# A minibinder against a Spiroplasma sugar-phosphate isomerase

The target is a sugar-phosphate isomerase of the RpiB/LacA/LacB family from an unclassified Spiroplasma, possibly just one domain of it. The site is built mostly from helices and loops, with both hydrophobic and polar side chains.

Target sequence: MKIAIGALNVSKEYYEELVKFIEKELKLTVSSKFVDENIVKVNKKINSLLENKFVDLAVMIEPFGIASFMIGSKNKNVICAPACDELTAKMTKRHNNSNLLIIASAITGLEMAKQISKNFLTTPYDGGRHQVRVDMLKSLLEGE

Starting binder, a helical protein of 65 residues: SLDEIVKFFSIQELRDIILYIEEIVEKRGKDLLLTEEELEAVKTSDDPEKIQPLFKVAVARFFRQ

Here is the predicted structure of the unmutated complex.
């Protein structure tokens, strides 16, 4: 299993702690690591790695997650799993073959992010038959 | 919240996000998120009072598709 992890520079410390958890505690190898100042540039790179099957799964870390979700959701071979607290966990369980986990570092505590990442990276895709639209970012927008 | 997001990103970052999302939407054969007049304002204005509302509009329309 090949894993990519990307982040914005402003989330770099959070990113480093999460990479450490994934490599040292989960014993998984991160084959591609990418940190950039530009949200569009980092997302283009992560999405390209998924589209071209250079990685199987990816994690994107940025403060709010909305920009990364918008970019990934319109990409043909990218299936986004936005992550936040309890609400994200419920929506992620409905149905999914997601290959991109989006973590909002300004919203999700690091210990919760470790838990969500473990579940995402270690849970096999079972080819689910119940396709349900994920409306999680709609809930975030309604929360304004 | 969306208000936090628009204040967090620079005007250039908001512009870059809007334009790139529109490019992806167009490549997927979907209707653009903004009108031609709105897109022209995104490309040419540095006024936060013009760009920030247009980003919010683009986000709202994105989730209706």
């Amino acid at each position: 299993m090949k894993i990519a992890i990307g982040a914005l520079n402003v989330s770099k410390e959070y990113y480093e702690e999460l990479v450490k958890f994934i490599e040292k505690e989960l014993k998984l190898t991160v084959s591609s690591k990418f940190v950039d100042e530009n949200i569009v540039k980092v997302n283009k790179k992560i999405n390209s790695l998924l589209e071209n099957k250079f990685v199987d799964l990816a994690v994107m870390i940025e403060p709010f997650g909305i920009a990364s979700f918008m970019i990934g959701s319109k990409n043909k071979n990218v299936i986004c799993a936005p992550a936040c607290d309890e609400l994200t966990a419920k929506m992620t369980k409905r149905h999914n073959n997601s290959n991109l986990l989006i973590i909002a570092s300004a919203i999700t505590g690091l210990e919760m992010a470790k838990q969500i990442s473990k579940n995402f990276l270690t849970t096999p895709y079972d080819g689910g038959r119940h396709q349900v639209r994920v409306d999680m970012l709609k809930s975030l927008l309604e929360g304004e | 919240s969306l208000d936090e997001i628009v204040k967090f990103f620079s005007i250039q970052e908001l512009r870059d996000i809007i334009l790139y999302i529109e490019e992806i939407v167009e490549k997927r054969g979907k209707d653009l998120l903004l009108t031609e007049e709105e897109l022209e304002a995104v490309k040419t204005s540095d006024d936060p009072e013009k760009i920030q509302p247009l980003f919010k509009v683009a986000v709202a329309r994105f989730f209706r598709q």

All structures and binding effects here are computed, not measured. Each trial mutates the working design, the best binder so far, and is compared with it. The starting binder has no reliable placement on the target.

## The binder's two ends and helix 2

Trial 1 makes Leu2→Asn/Phe8→Leu/Arg28→Tyr, and predicted affinity falls relative to the working design. The first two mutations reduce hydrophobic surface in helix 1, and the third removes a charge from helix 2. Neither binder docks reliably, so contacts cannot explain the loss.

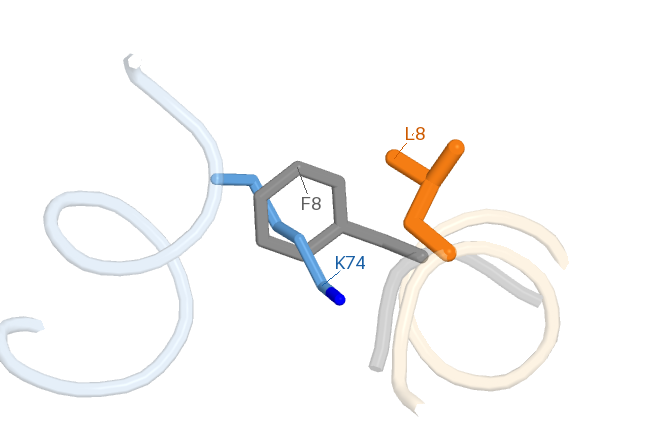
Phe8→Leu near target Lys74, with the old binder laid onto the new pose; in the close-ups, old side chains are gray, new ones orange and target residues blue. Each close-up shows one of several predicted models, with close polar atoms joined by dashes; the discussion ignores those that don't recur across predictions.

Trial 2 makes Tyr20→Glu, and all told the variant is predicted to bind more weakly. An acid replaces an aromatic ring in helix 2, but the placement remains too uncertain to assign it a partner.

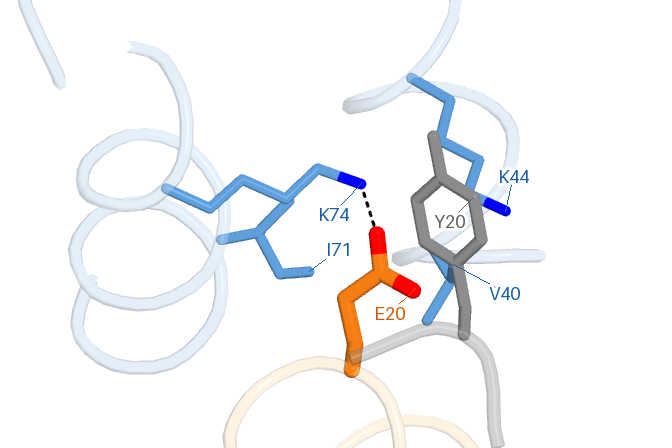
Tyr20→Glu with target Val40, Lys44, Ile71 and Lys74.

In trial 3, Ile5→Trp/Phe63→Tyr reduces predicted binding. Helix 1 gains a bulky ring and helix 4 a hydroxyl, with no settled pose to show what either touches.

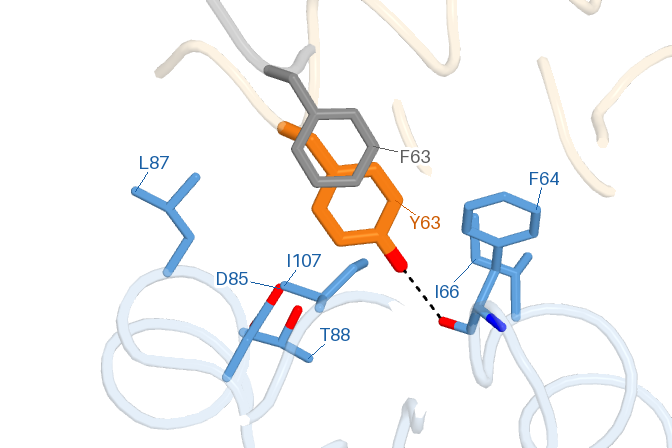
Phe63→Tyr near target Phe64, Ile66 and Leu87, with the old binder laid onto the new pose.

With Ser1→Asp/Phe9→Leu in trial 4, the modelled interaction is undermined. These loop mutations add a charge at the N-terminus and remove a ring just after helix 1. Docking is still unresolved.

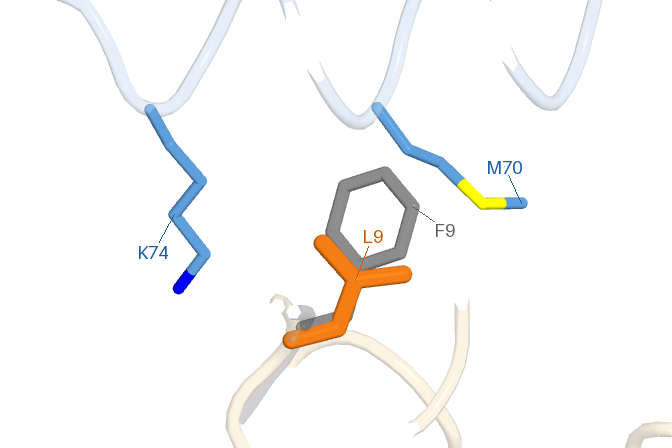
Phe9→Leu near target Met70 and Lys74, with the old binder laid onto the new pose.

Trial 5's binder, bearing Tyr20→Trp/Arg28→Ile/Phe63→Asn, is expected to stick less well than the working design. Helix 2 becomes greasier and helix 4 more polar, but no dependable contacts emerge to explain the result.

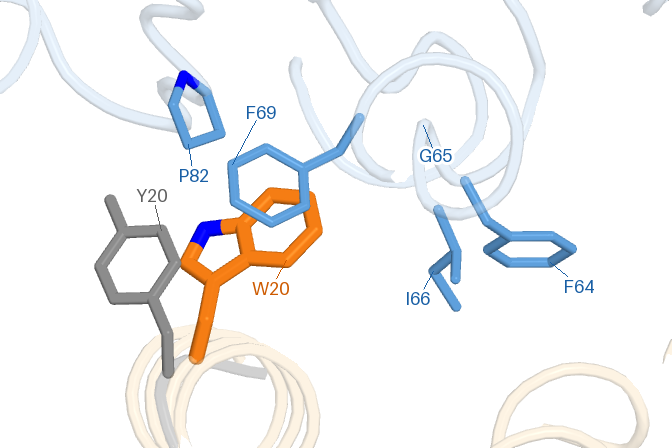
Tyr20→Trp near target Phe64, Ile66 and Phe69, with the old binder laid onto the new pose.

In trial 6, Leu2→Pro/Phe63→Trp/Gln65→Glu weakens predicted binding. Proline restricts the backbone at the start of helix 1, while the C-terminal end gains bulk and charge. The pose stays uncertain, leaving the cause open.

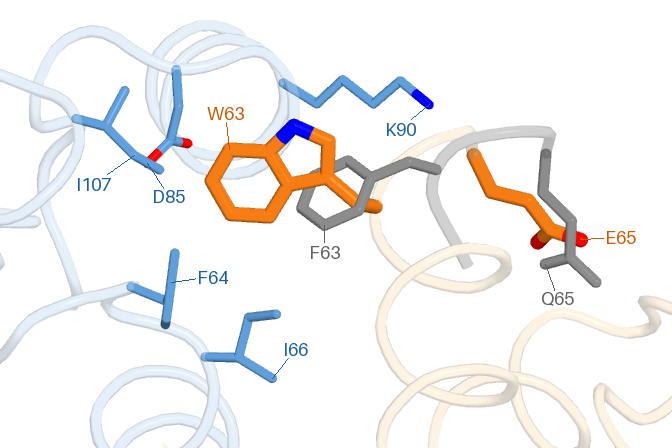
Phe63→Trp/Gln65→Glu near target Ile66, Asp85 and Lys90, with the old binder laid onto the new pose.

## Helix 1

For trial 7's Leu2→Ile/Ile5→Val variant, predicted affinity stays about level. Contacts can now be read: binder Val5 rests against target Phe64, a natural hydrophobic pairing, while binder Ile2 finds no consistent partner. With no clear gain, neither mutation is kept.

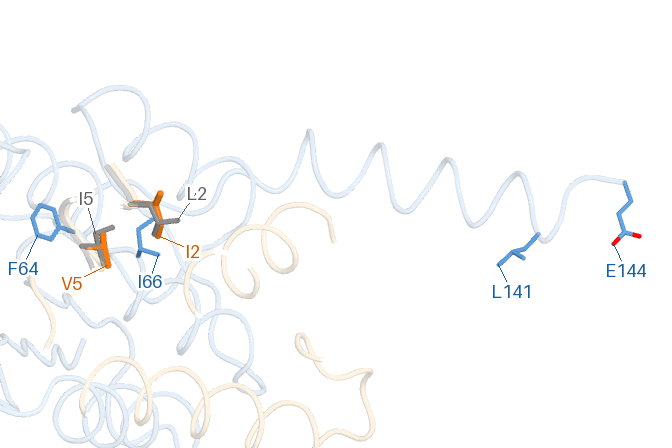
Ile5→Val/Leu2→Ile with target Phe64, Ile66, Leu141 and Glu144.

Trial 8 makes Leu2→Tyr alone, and the variant is computed to bind more weakly. The larger aromatic side chain brings no trustworthy pose.

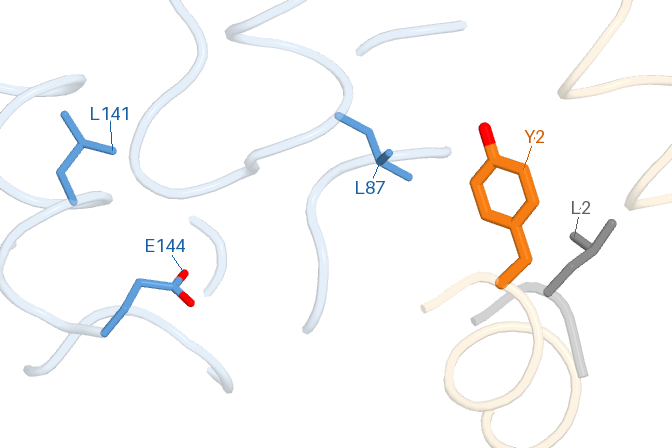
Leu2→Tyr with target Leu87, Leu141 and Glu144.

In trial 9, Leu2→His reduces predicted binding, again without a reliable placement. Binder position 2 may prefer an aliphatic side chain, though no contacts support that inference. The starting binder remains the working design.

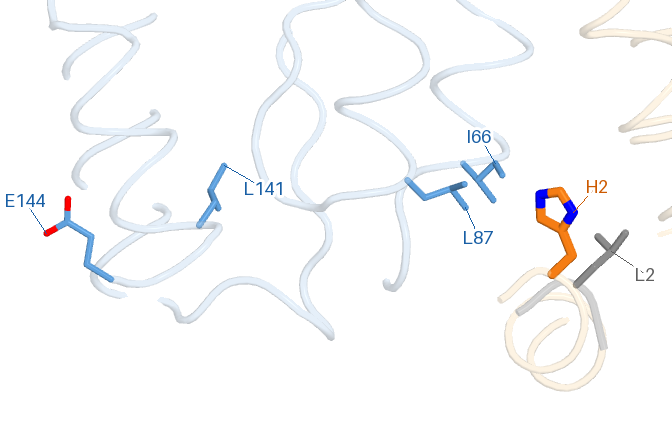
Leu2→His with target Ile66, Leu87, Leu141 and Glu144.

## Helices 2 and 4

With Val25→Asp/Val59→Ala in trial 10, the modelled interaction is reinforced, and the binder takes up a defined pose. In helix 2, Asp25 lies against target Lys74 and forms a salt bridge, which valine cannot do. In helix 4, Ala59 nestles against target Met70. The charge pair may fix the binder's position while the smaller side chain lets it approach closely, but their shares cannot be separated. Both mutations enter the working design.

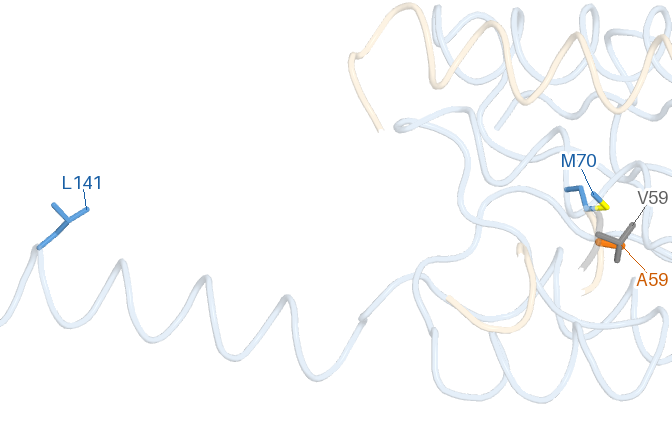
Val59→Ala with target Met70 and Leu141.

Trial 11 returns to Tyr20→Glu, and this binder is predicted to stick better than the working design. Binder Tyr20 lay against target Val40, Lys44 and Ile71. Glu20 gives up Ile71, keeps the other two and adds a salt bridge to Lys44, while binder Ile24 gains contact with target Asn75. The mutation is kept.

The same mutation lowered predicted binding in trial 2. A likely reason is that an acid repays the loss of a ring only when the rest of the binder holds it beside a positive charge.

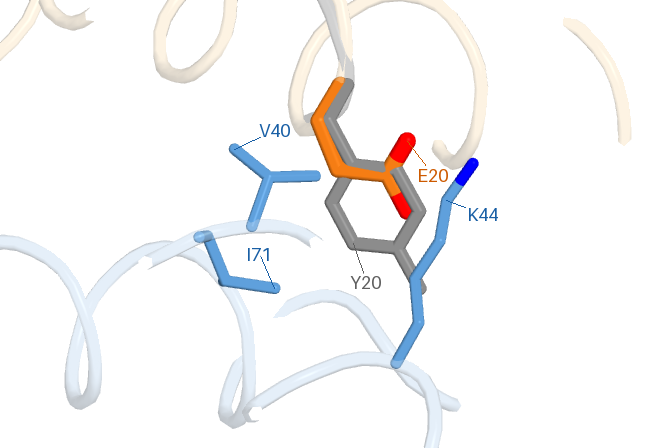
Tyr20→Glu with target Val40, Lys44 and Ile71, with the old binder laid onto the new pose.

## Helices 1 and 2

In trial 12, Ile5→Thr/Glu13→Thr greatly strengthens predicted binding. Binder Ile5 sat against target Phe64 and Ile66, which the smaller threonine only grazes. In helix 2, Glu13 brushed target Glu37, whereas Thr13 brushes target Ile39. Elsewhere, binder Phe9 gains contact with target Leu8, and binder Phe63 with target Leu87.

The mutated residues' light contacts hardly explain so large a gain. Removing an acid from beside another acid may relieve repulsion, and a smaller residue 5 may let the phenylalanines settle. Neither idea is tested alone, and both mutations are carried forward.

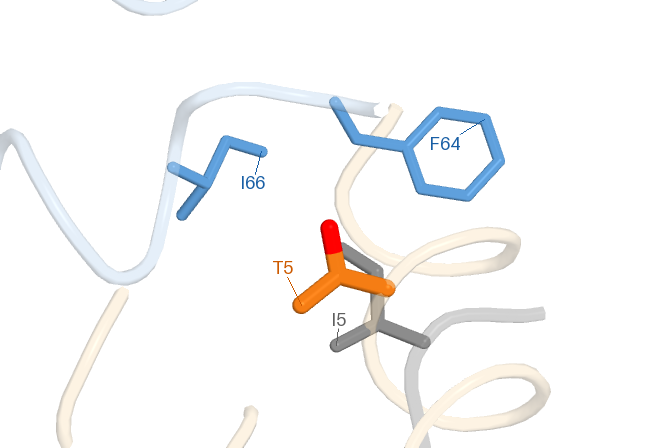
Ile5→Thr with target Phe64 and Ile66.

For trial 13's Glu4→Ala/Asp16→Glu/Ile24→Leu variant, predicted affinity rises. Binder Ala4 keeps the contact Glu4 made with target Phe64, without placing a charge beside the ring. Binder Asp16 only skimmed target Val40, but Glu16, one carbon longer, hydrogen-bonds to target Asn38. Binder Leu24 touches target Lys74 and Asn75, as isoleucine did. The hydrogen bond is a plausible contributor, though nothing isolates it. All three join the working design.

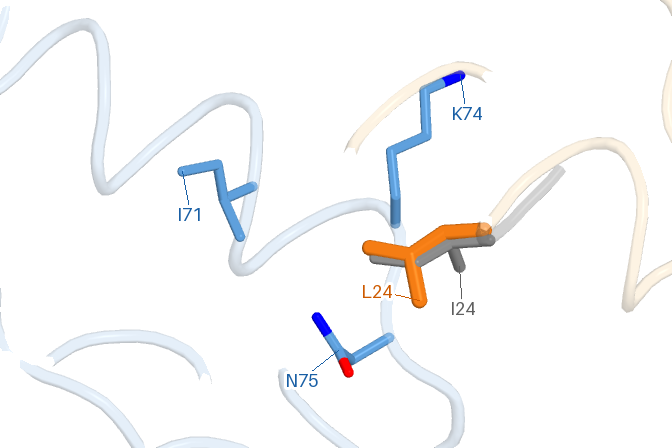
Ile24→Leu with target Ile71, Lys74 and Asn75.

Trial 14 makes Glu20→Asp/Leu24→Phe/Arg64→Lys, and all told the variant is predicted to bind far more weakly. The pose changes. Binder Asp20 touches target Ile39, having lost Val40 and the salt bridge to Lys44. Binder Phe24 keeps target Lys74 but trades Asn75 for Val40 and Ile71. In helix 4, Lys64 loses arginine's faint contact with target Lys90.

Aspartate may be too short to reach Lys44, or the new ring may push helix 2 out of position. The mutations are dropped.

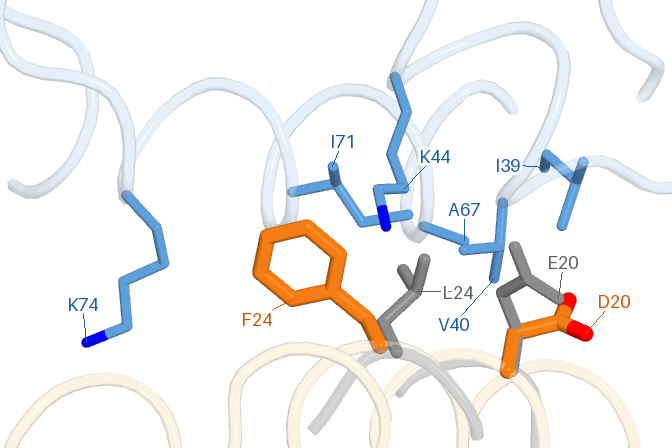
Leu24→Phe/Glu20→Asp with target Ile39, Val40, Lys44, Ile71 and Lys74, with the old binder laid onto the new pose.

## Helix 4 and the other helices

In trial 15, Ile17→Trp/Phe63→Met sharply reduces predicted binding. Binder Ile17, in helix 2, fitted against target Ile39 and Ile71, while binder Phe63 covered target Ile66, Phe69, Met70 and Leu87. The variant has no dependable pose at all. Tryptophan may overfill the first spot, and flexible methionine may be a poor substitute for a flat ring at the second. Either could be responsible, and neither is kept.

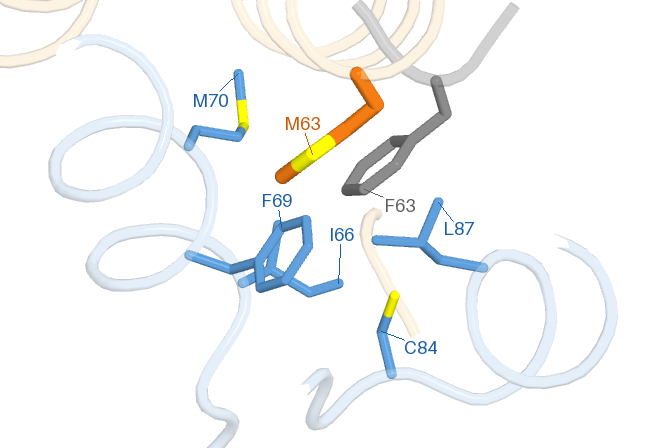
Phe63→Met with target Ile66, Phe69, Met70, Cys84 and Leu87, with the variant laid onto the earlier design's pose.

With Leu2→Met/Arg28→Trp/Ala59→Phe in trial 16, the modelled interaction is undermined. Binder Met2 makes fuller contact with target Ile66 than leucine did. Binder Trp28 preserves arginine's hydrogen bond to the backbone of target Lys74 and its contact with Lys76. Binder Phe59 reaches target Ile66 as well as Met70, and binder Phe55 also gains Met70.

However, binder Phe63 loses both Ile66 and Met70. The ring at position 59 may be crowding it out, so the new contacts could come at the expense of better ones. The working design stays as it is.

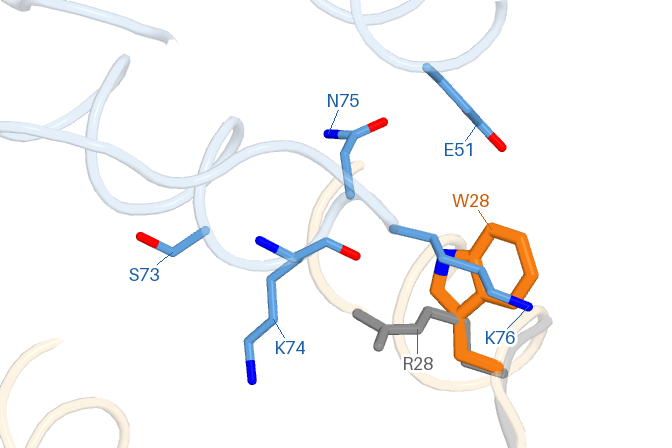
Arg28→Trp with target Glu51, Ser73, Lys74, Asn75 and Lys76.

## The whole interface

The best design overall comes from trial 13 and carries Glu4→Ala/Ile5→Thr/Glu13→Thr/Asp16→Glu/Tyr20→Glu/Ile24→Leu/Val25→Asp/Val59→Ala. It is predicted to bind far better than the starting binder, and its interface is modelled with confidence.

Final binder: SLDATVKFFSIQTLREIILEIEELDEKRGKDLLLTEEELEAVKTSDDPEKIQPLFKVAAARFFRQ

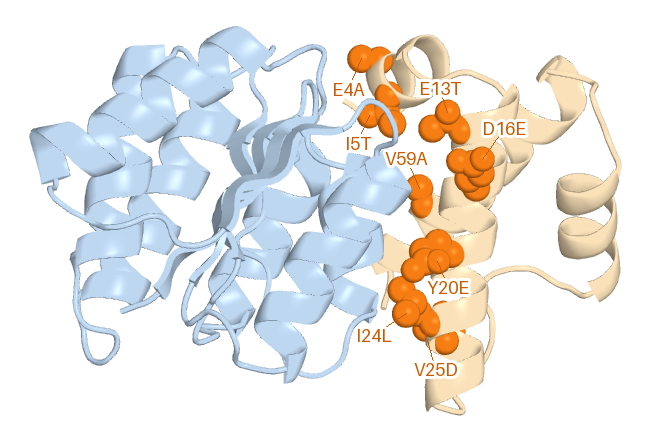
The final complex, with the target pale blue, the binder pale orange and side chains that differ from the start as orange spheres.

The predictions favor a binder that covers the target's hydrophobic surface with well-fitted side chains. Binder Phe8 meets target Leu8, Val10, Pro63 and Phe64, and binder Phe9 meets target Leu8, Ile39 and Ala67. From helix 2, Ile17 and Ile21 both contact target Ile71, reaching Ile39 and Met70 respectively. From helix 4, Phe62 and Phe63 share target Phe69 and Met70, with Phe63 extending to Ile66 and Leu87. These residues are unchanged from the start, and their roles rest mainly on the modelled contacts.

Around that surface, the predictions favor matched polar groups: binder Glu20 with target Lys44, binder Asp25 with target Lys74, binder Glu16 with target Asn38, and binder Arg28 with the backbone of target Lys74. They also favor small residues at binder positions 4, 5 and 59, an uncharged one at 13, and leucine at 24.

They argue against large rings at binder positions 17, 24 and 59, a shorter acid at 20, and replacing Phe63. Each of those warnings comes from mutations made in combination, so it remains an inference.